# Editing an antibody Fv against mannose-6-phosphate isomerase

The target was bacterial mannose-6-phosphate isomerase: MKEKMKKSNFNEDIVKLAQKNDYFRRVLLTTELSQLVVMSIQPGEDIGEETHDGIDQILSIVSGAGAAMIEGVTSPVKAGSVVVVPAGTRHNFVNTGKEPLKLYTVYAPPDHKDDTVHRTKADALTDPNEQHEE

The starting Fv, numbered sequentially along each chain, was: VH: EVKLQESGPSLVKPSQTLSLTCSVTGDSIKKNDWSWIRQFPGNRLEYMGFVYNKGKAFYNPSLKSRISITRDTSKNQYYLDLNSVTTEDTAVYYCANSSLKYWGQGTTVTVSS VL: DIELTQSPATLSVTPGNSVSISCRASQSPQSEDEIALYFWYQQKSHESPRLLIKYEMYPVSGIPSRFSGSGSGTDFTLSINSVETEDLAVYFCQQDFNDLVTFGGGTKLEIK

Predicted complex (target, then binder):
Amino acid sequence: MKEKMKKSNFNEDIVKLAQKNDYFRRVLLTTELSQLVVMSIQPGEDIGEETHDGIDQILSIVSGAGAAMIEGVTSPVKAGSVVVVPAGTRHNFVNTGKEPLKLYTVYAPPDHKDDTVHRTKADALTDPNEQHEE
Amino acid sequence: EVKLQESGPSLVKPSQTLSLTCSVTGDSIKKNDWSWIRQFPGNRLEYMGFVYNKGKAFYNPSLKSRISITRDTSKNQYYLDLNSVTTEDTAVYYCANSSLKYWGQGTTVTVSS
Amino acid sequence: DIELTQSPATLSVTPGNSVSISCRASQSPQSEDEIALYFWYQQKSHESPRLLIKYEMYPVSGIPSRFSGSGSGTDFTLSINSVETEDLAVYFCQQDFNDLVTFGGGTKLEIK
């Protein structure tokens, strides 16, 4: 029954989905060329410094405040901010505020295994599907 | 556990190049950005710069004409070269990751005739 | 040119009492398009610095709860509630702003 009904297009209120999400990472949709993910970053935590070879990332802040660190340049982010991270760019996103940093992000092409859920950052750090070499 | 260890000469003559090595164990240096910091007599700390993805580097502007930070991923090491040293470059030199959470033990370098 | 001024340069305290160490930055964000990040470090004798507080107010995992950070604008404070004898150290603030990493001059905490 449930697999039979997965043919419809994704059309959702992404602001509501991001705000309701309390997990560090939750993959919402994976297509051949893109992946939609919601994240919630706790105060004083970060996503982690990363470089995605061959993958662009677009990150949109829904609520909260923090900083983007892009190739050593630190700039603020807040509700309504969008940050485009081209493939090969060293980046991180930090919650410097007192409330959870709620966001959605698009990877092009996909970065995470479909249906990935990380309840906490610690879960993400220990997930064998997230280990990779440069 | 990531561990860092500085190595190199403890004495360098004025006008020479100071060359230090940081050996990293417990992880690949590809997974982080790597910094050099020095501490002068009297405790003052100075951030010198870092090396990151594909050997790109950022340098403290006060040092930019004299400093080079490089890495060798096959040896899991990164390096500091500081040219044209004077006695004012006498310090304890630390390697550390870019978030300054993991530090080496430090190595004392004296610049003297 | 960014400078961080720490005060006092030296503190003497009886164990069980509380202290505050101040850090003042010569430059801070001038618009909503800029942000500065602040950190605190402890350095015991013959050791490398140890990160205590990141992003102004967030203790690093494993740091005793008696350490806390606060601040606004150019003024930032490290507080140690109920100082213990093992807290004997030099404490440094650090700012990351305008692509520059700058350390304060340090505050020596002595135990009476």

Every structure and binding outcome described here was computed rather than measured.

## The VL loops and VH CDR-H2

With Y to I at position 55 of VL installed, the first mutant was predicted to be a far inferior binder. In its parent, the starting design, VL Y55 lay against target G44, V94 and T96. The mutant could not be placed reliably, but a short, branched isoleucine probably could not cover that patch as a flat ring did.

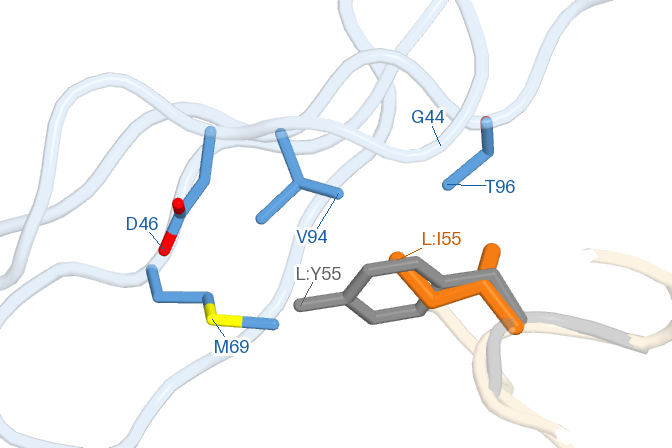
Y to I at VL position 55, overlaid on the parent's pose, with the old side chain gray, the new one orange and target residues, including G44, V94 and T96, blue. Only one of the repeated predictions is pictured each time, with dashes for its possible hydrogen bonds; the description keeps to bonds found in a majority of the models.

The mutant combining F to H at VH position 50, L to H at VL position 37 and Y to M at VL position 58 lost much predicted strength against the parent. VH F50 had grazed target G72, VL L37 had rested on target T74, and VL Y58 had covered target P43 and G44 while hydrogen-bonding to the G97 backbone. No dependable complex emerged, so the loss could not be traced to any one contact.

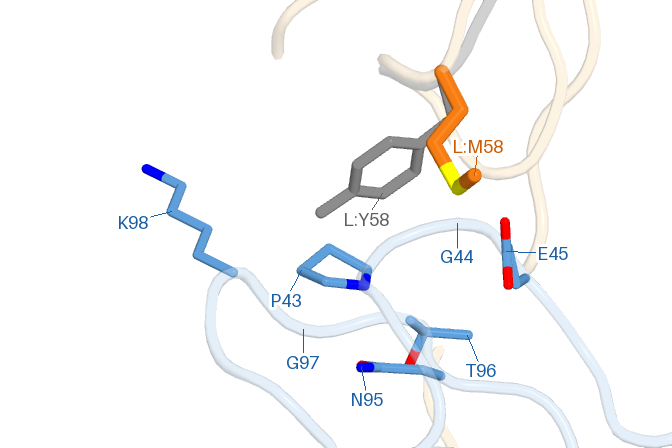
Y to M at VL position 58, overlaid on the parent's pose near target P43, G44 and G97.

Under N to G at VL position 98, modelled binding was better. The asparagine had made no lasting contact, whereas the glycine formed a main-chain hydrogen bond with the backbone of target T74. Glycine's small size and flexibility probably let the loop approach this strand. VL L37 also reached target A67, and VH D33 no longer sat close to the like charge of target E49. This mutant became the parent.

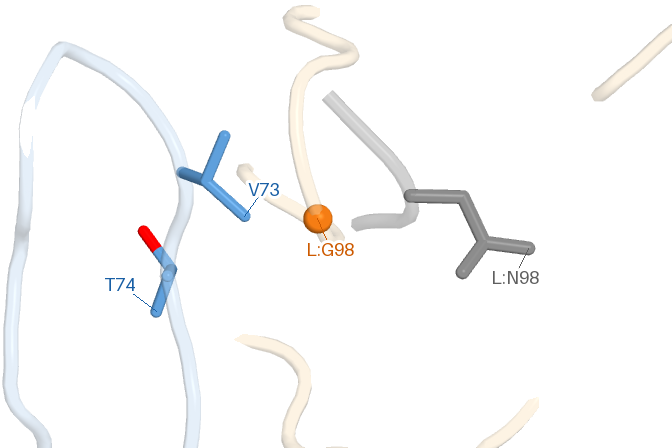
N to G at VL position 98, beside target V73 and T74.

Per the model, combining Y to N at VH position 52, L to F at VL position 37 and D to L at VL position 96 probably lowered affinity sharply. VH Y52 had hydrogen-bonded to target E71 and leaned on R90, VL L37 had met target A67 and T74, and VL D96 had skimmed target M69 and T74. The mutant's position on the target was too uncertain to reveal a cause.

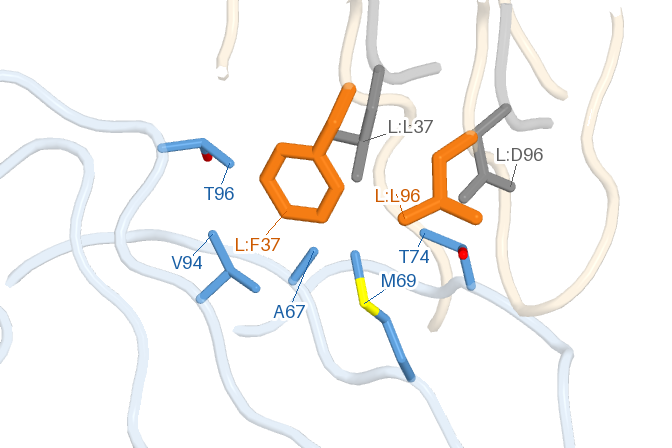
L to F at VL position 37 and D to L at VL position 96, overlaid on the parent's pose near target A67, M69 and T74.

F to Y at VH position 58, Y to F at VL position 58 and D to L at VL position 96, set together against the parent, gave a large predicted advantage to the mutant. VL F58 lost the hydrogen bond to target G97 but kept P43 and G44 and added T96. VL L96 only brushed target M69, and VH Y58 gave up faint contacts with target E71 and G72.

Elsewhere, VH F50 met target R90 and VL D33 gained a backbone hydrogen bond to target S75, although VL E32 lost its salt bridge to target K78 and VH D33 again neared target E49. Less polar side chains may have suited the surface around target P43 and M69, but no edit could be credited alone. All three were carried forward.

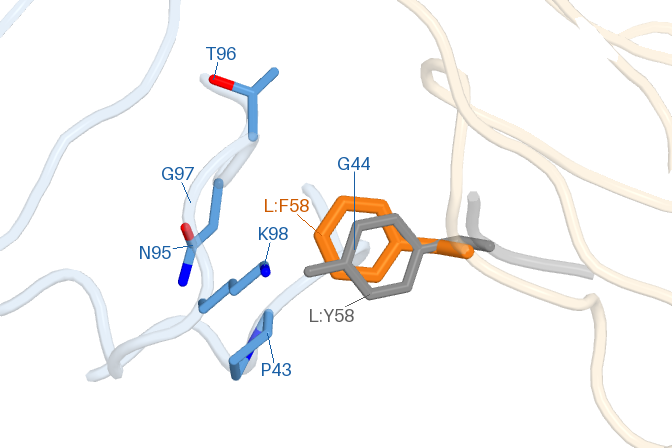
Y to F at VL position 58, beside target P43, G44, T96 and G97.

With N to D at VH position 53, D to V at VL position 33 and Y to R at VL position 55 installed, the Fv was expected to be a much poorer binder. VH N53 had touched target T51 and hydrogen-bonded to target D53, VL D33 had bonded to target S75, and VL Y55 had covered target G44 and V94. No trustworthy placement was found. Repulsion from target D53 and a charge on the V94 patch were both plausible costs.

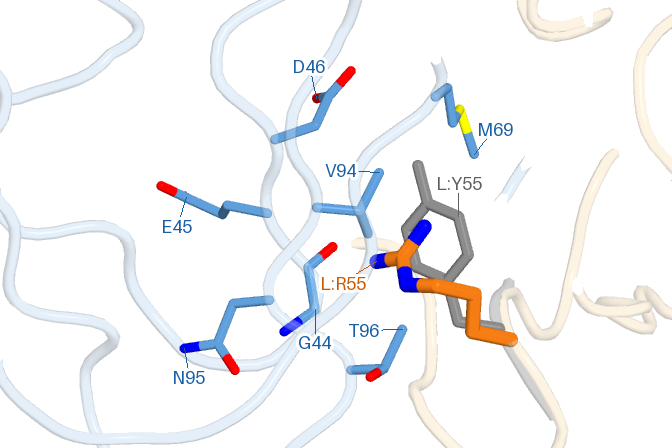
Y to R at VL position 55, overlaid on the parent's pose near target G44, V94 and T96.

## CDR-H1 and CDR-L1

The computed interaction of the mutant with K to F at VH position 31 lost strength against the parent. The lysine had lightly touched target E49 and Q131. The phenylalanine settled against target E134, which also gained a salt bridge from VH K30. These gains did not explain the decline, though such acidic surroundings may have favored lysine's charge.

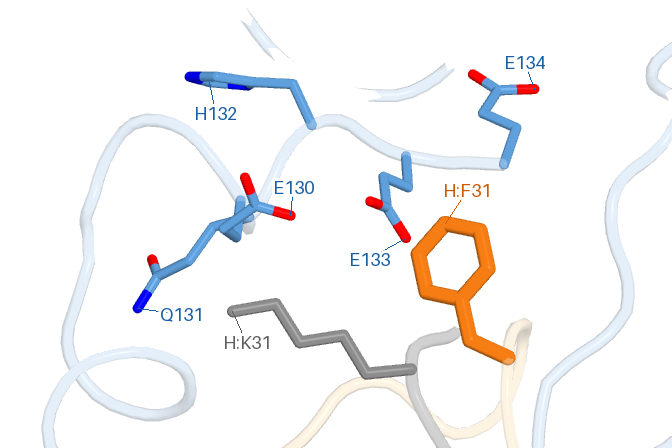
K to F at VH position 31, beside target residues E130 to E134.

Under E to D at VL position 34, predicted binding was worse. The glutamate had lain against target V73, while the aspartate, one methylene shorter, only grazed target P76. Target R90 gained polar contacts from CDR-H1 but lost its packing with VH F50, and the bond from VL D33 to target S75 disappeared. With charge unchanged, reach seemed to matter.

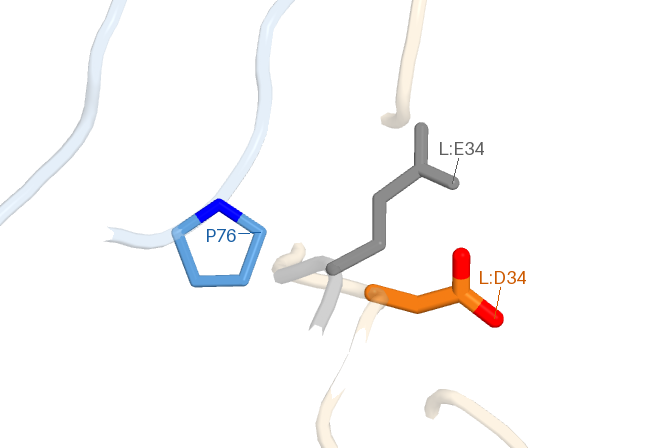
E to D at VL position 34 near target P76, with the parent overlaid on the mutant's pose.

## Around target M69 and E71

According to the model, Y to N at VH position 52, made alone, probably cut affinity greatly. The tyrosine had offered a hydrogen bond to target E71 and a packing surface to target R90, whereas the asparagine held no stable contact. VH F50 and N53 also came away from target R90 and T51, respectively. Asparagine, although polar, was apparently too short to do the tyrosine's work.

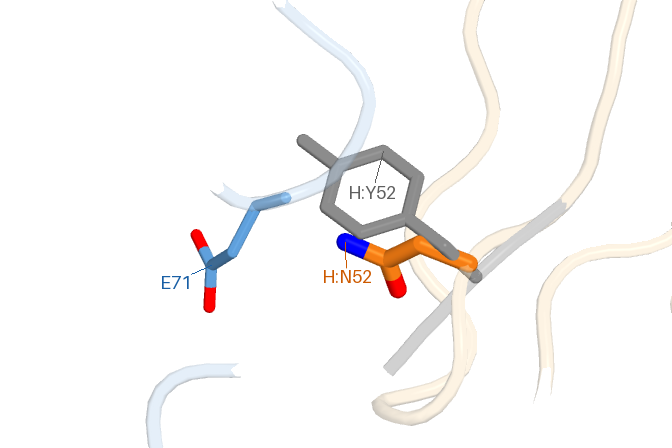
Y to N at VH position 52 near target E71, with the parent overlaid on the mutant's pose.

Comparing L to F at VL position 96 with the parent gave a wide predicted advantage to the parent. Leucine's glancing contact with target M69 vanished, and nothing replaced it. So small a change hardly explained the loss, although the larger ring may have fitted poorly within the Fv.

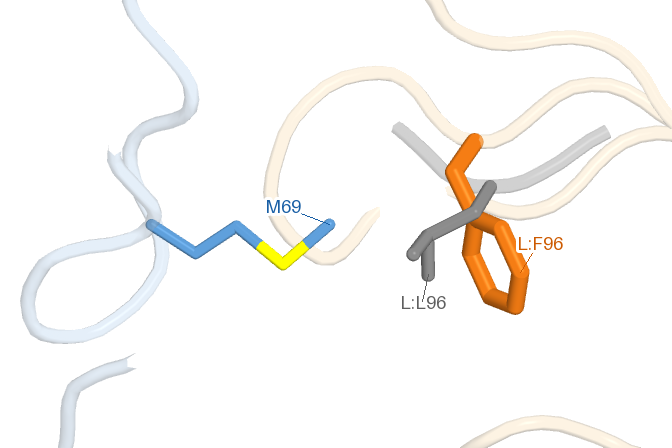
L to F at VL position 96, near target M69.

## The acidic loop at target E49 and D53

The takeaway for D to T at VH position 33 was that modelled binding improved. The aspartate had pressed a negative charge against target E49. Threonine kept the packing and added hydrogen bonds to E49, including a backbone bond, while VH N32 also closed onto that glutamate. Exchanging repulsion for a neutral hydrogen-bond donor was the likely benefit. This mutant became the parent.

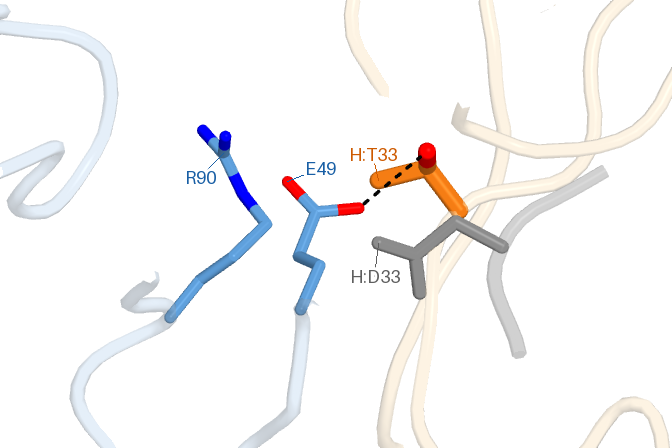
D to T at VH position 33, beside target E49 and R90.

With N to S at VH position 53 installed, the mutant was predicted to be a roughly equivalent binder. Serine stayed against target T51 but dropped the hydrogen bond to target D53, while VH S98 gained contact with target E49. The lost bond was perhaps worth little, or was compensated. The parent was retained.

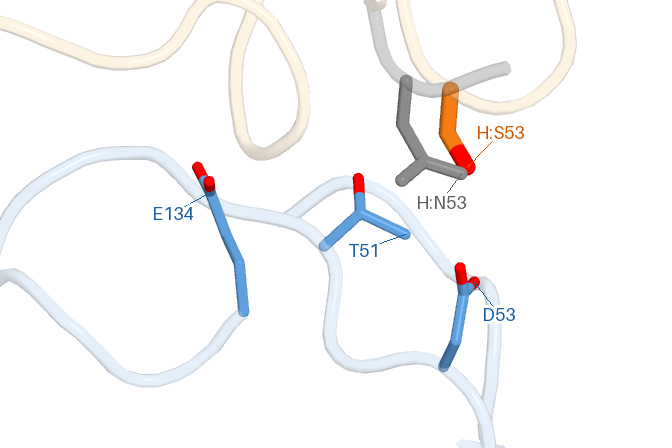
N to S at VH position 53, near target T51 and D53.

## The strands around target T74

The mutant carrying P to V at position 29, I to T at position 35 and L to F at position 37, all in VL, lost a great deal of computed strength against the parent. Position 29 had no consistent contact either way, and VL T35 preserved the isoleucine's packing and backbone bond with target T74. VL F37 extended beyond target T74 to A67, M69 and T96, yet VH T33 lost its backbone bond to target E49. A gain on one side may have disturbed the other.

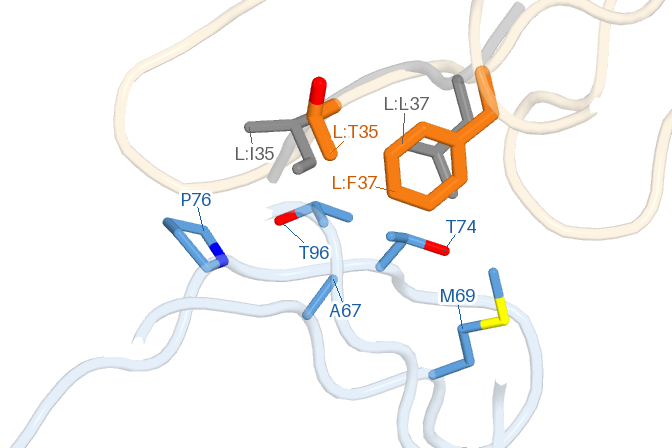
L to F at VL position 37 and I to T at VL position 35, near target A67, M69, T74 and T96.

Under N to S at VH position 53, S to R at VH position 98 and L to F at VL position 37, binding was predicted to be worse. VH S53 kept its contacts with target T51 and D53, and VL F37 again spread across the strands. VH R98 turned a marginal contact with target E49 into a salt bridge, but sat near the positive target R90. Meanwhile VH N32 and T33 lost their packing against that glutamate, and T33 its backbone bond. These costs may have outweighed the new bridge.

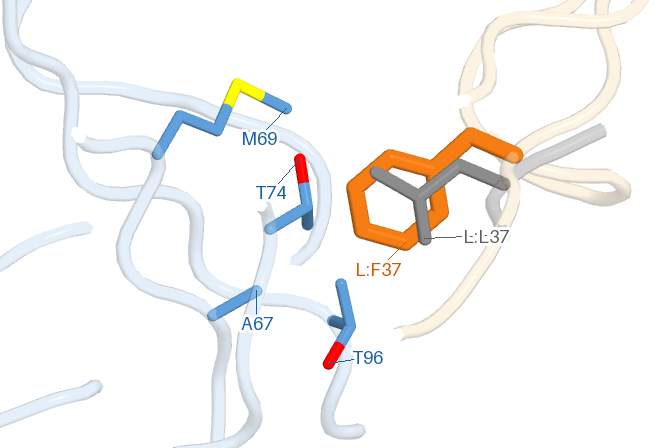
L to F at VL position 37, beside target A67, M69, T74 and T96.

Per the model, joining Y to N at VH position 52 with I to T at VL position 35 and L to F at VL position 37 probably reduced affinity severely. In the parent, VH Y52 had engaged target E71 and R90, and both VL residues had held target T74. The mutant adopted no convincing binding arrangement. The VH edit had been very damaging alone and might have sufficed here.

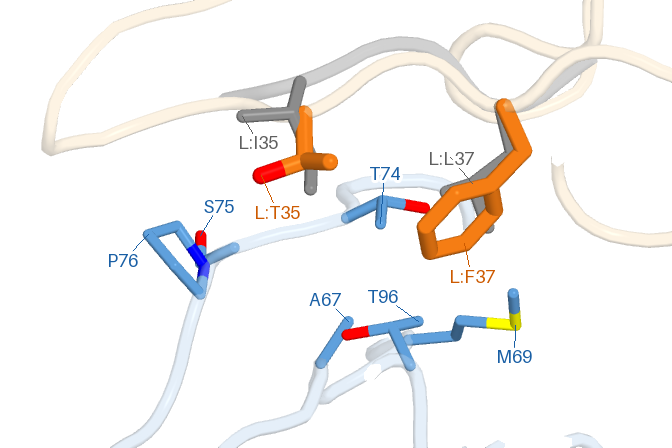
L to F at VL position 37 and I to T at VL position 35, near target M69, T74, S75 and P76.

## The whole interface

The best design, predicted to bind far better than the start, was: VH: EVKLQESGPSLVKPSQTLSLTCSVTGDSIKKNTWSWIRQFPGNRLEYMGFVYNKGKAYYNPSLKSRISITRDTSKNQYYLDLNSVTTEDTAVYYCANSSLKYWGQGTTVTVSS VL: DIELTQSPATLSVTPGNSVSISCRASQSPQSEDEIALYFWYQQKSHESPRLLIKYEMFPVSGIPSRFSGSGSGTDFTLSINSVETEDLAVYFCQQLFGDLVTFGGGTKLEIK

It carried D to T at position 33 and F to Y at position 58 in VH, along with Y to F at position 58, D to L at position 96 and N to G at position 98 in VL.

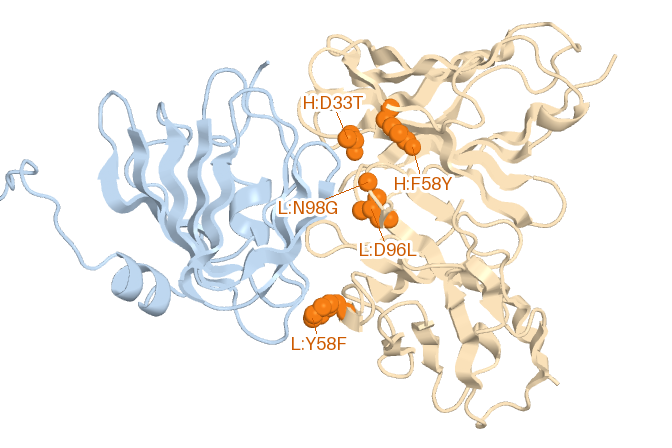
The final complex, with the target pale blue, the binder pale orange and side chains that differ from the start as orange spheres.

The predictions favored aromatic rings at VH Y52, against target E71 and R90, and at VL Y55, over target G44, V94 and T96. They also favored neutral threonine at VH 33 facing target E49, glycine at VL 98 near the target's T74 strand, and leucine over phenylalanine at VL 96. Phenylalanine at VL 58 covered target P43 and G44, though its contribution was never isolated. VH 53 accepted asparagine or serine.

The predictions argued against removing the tyrosine at VH 52 or VL 55, shortening VL E34, or trading VH K31 for phenylalanine. Every mutant that replaced VL L37 also fared worse, always alongside other edits, so leucine remained the safer choice even though a ring touched more of the target.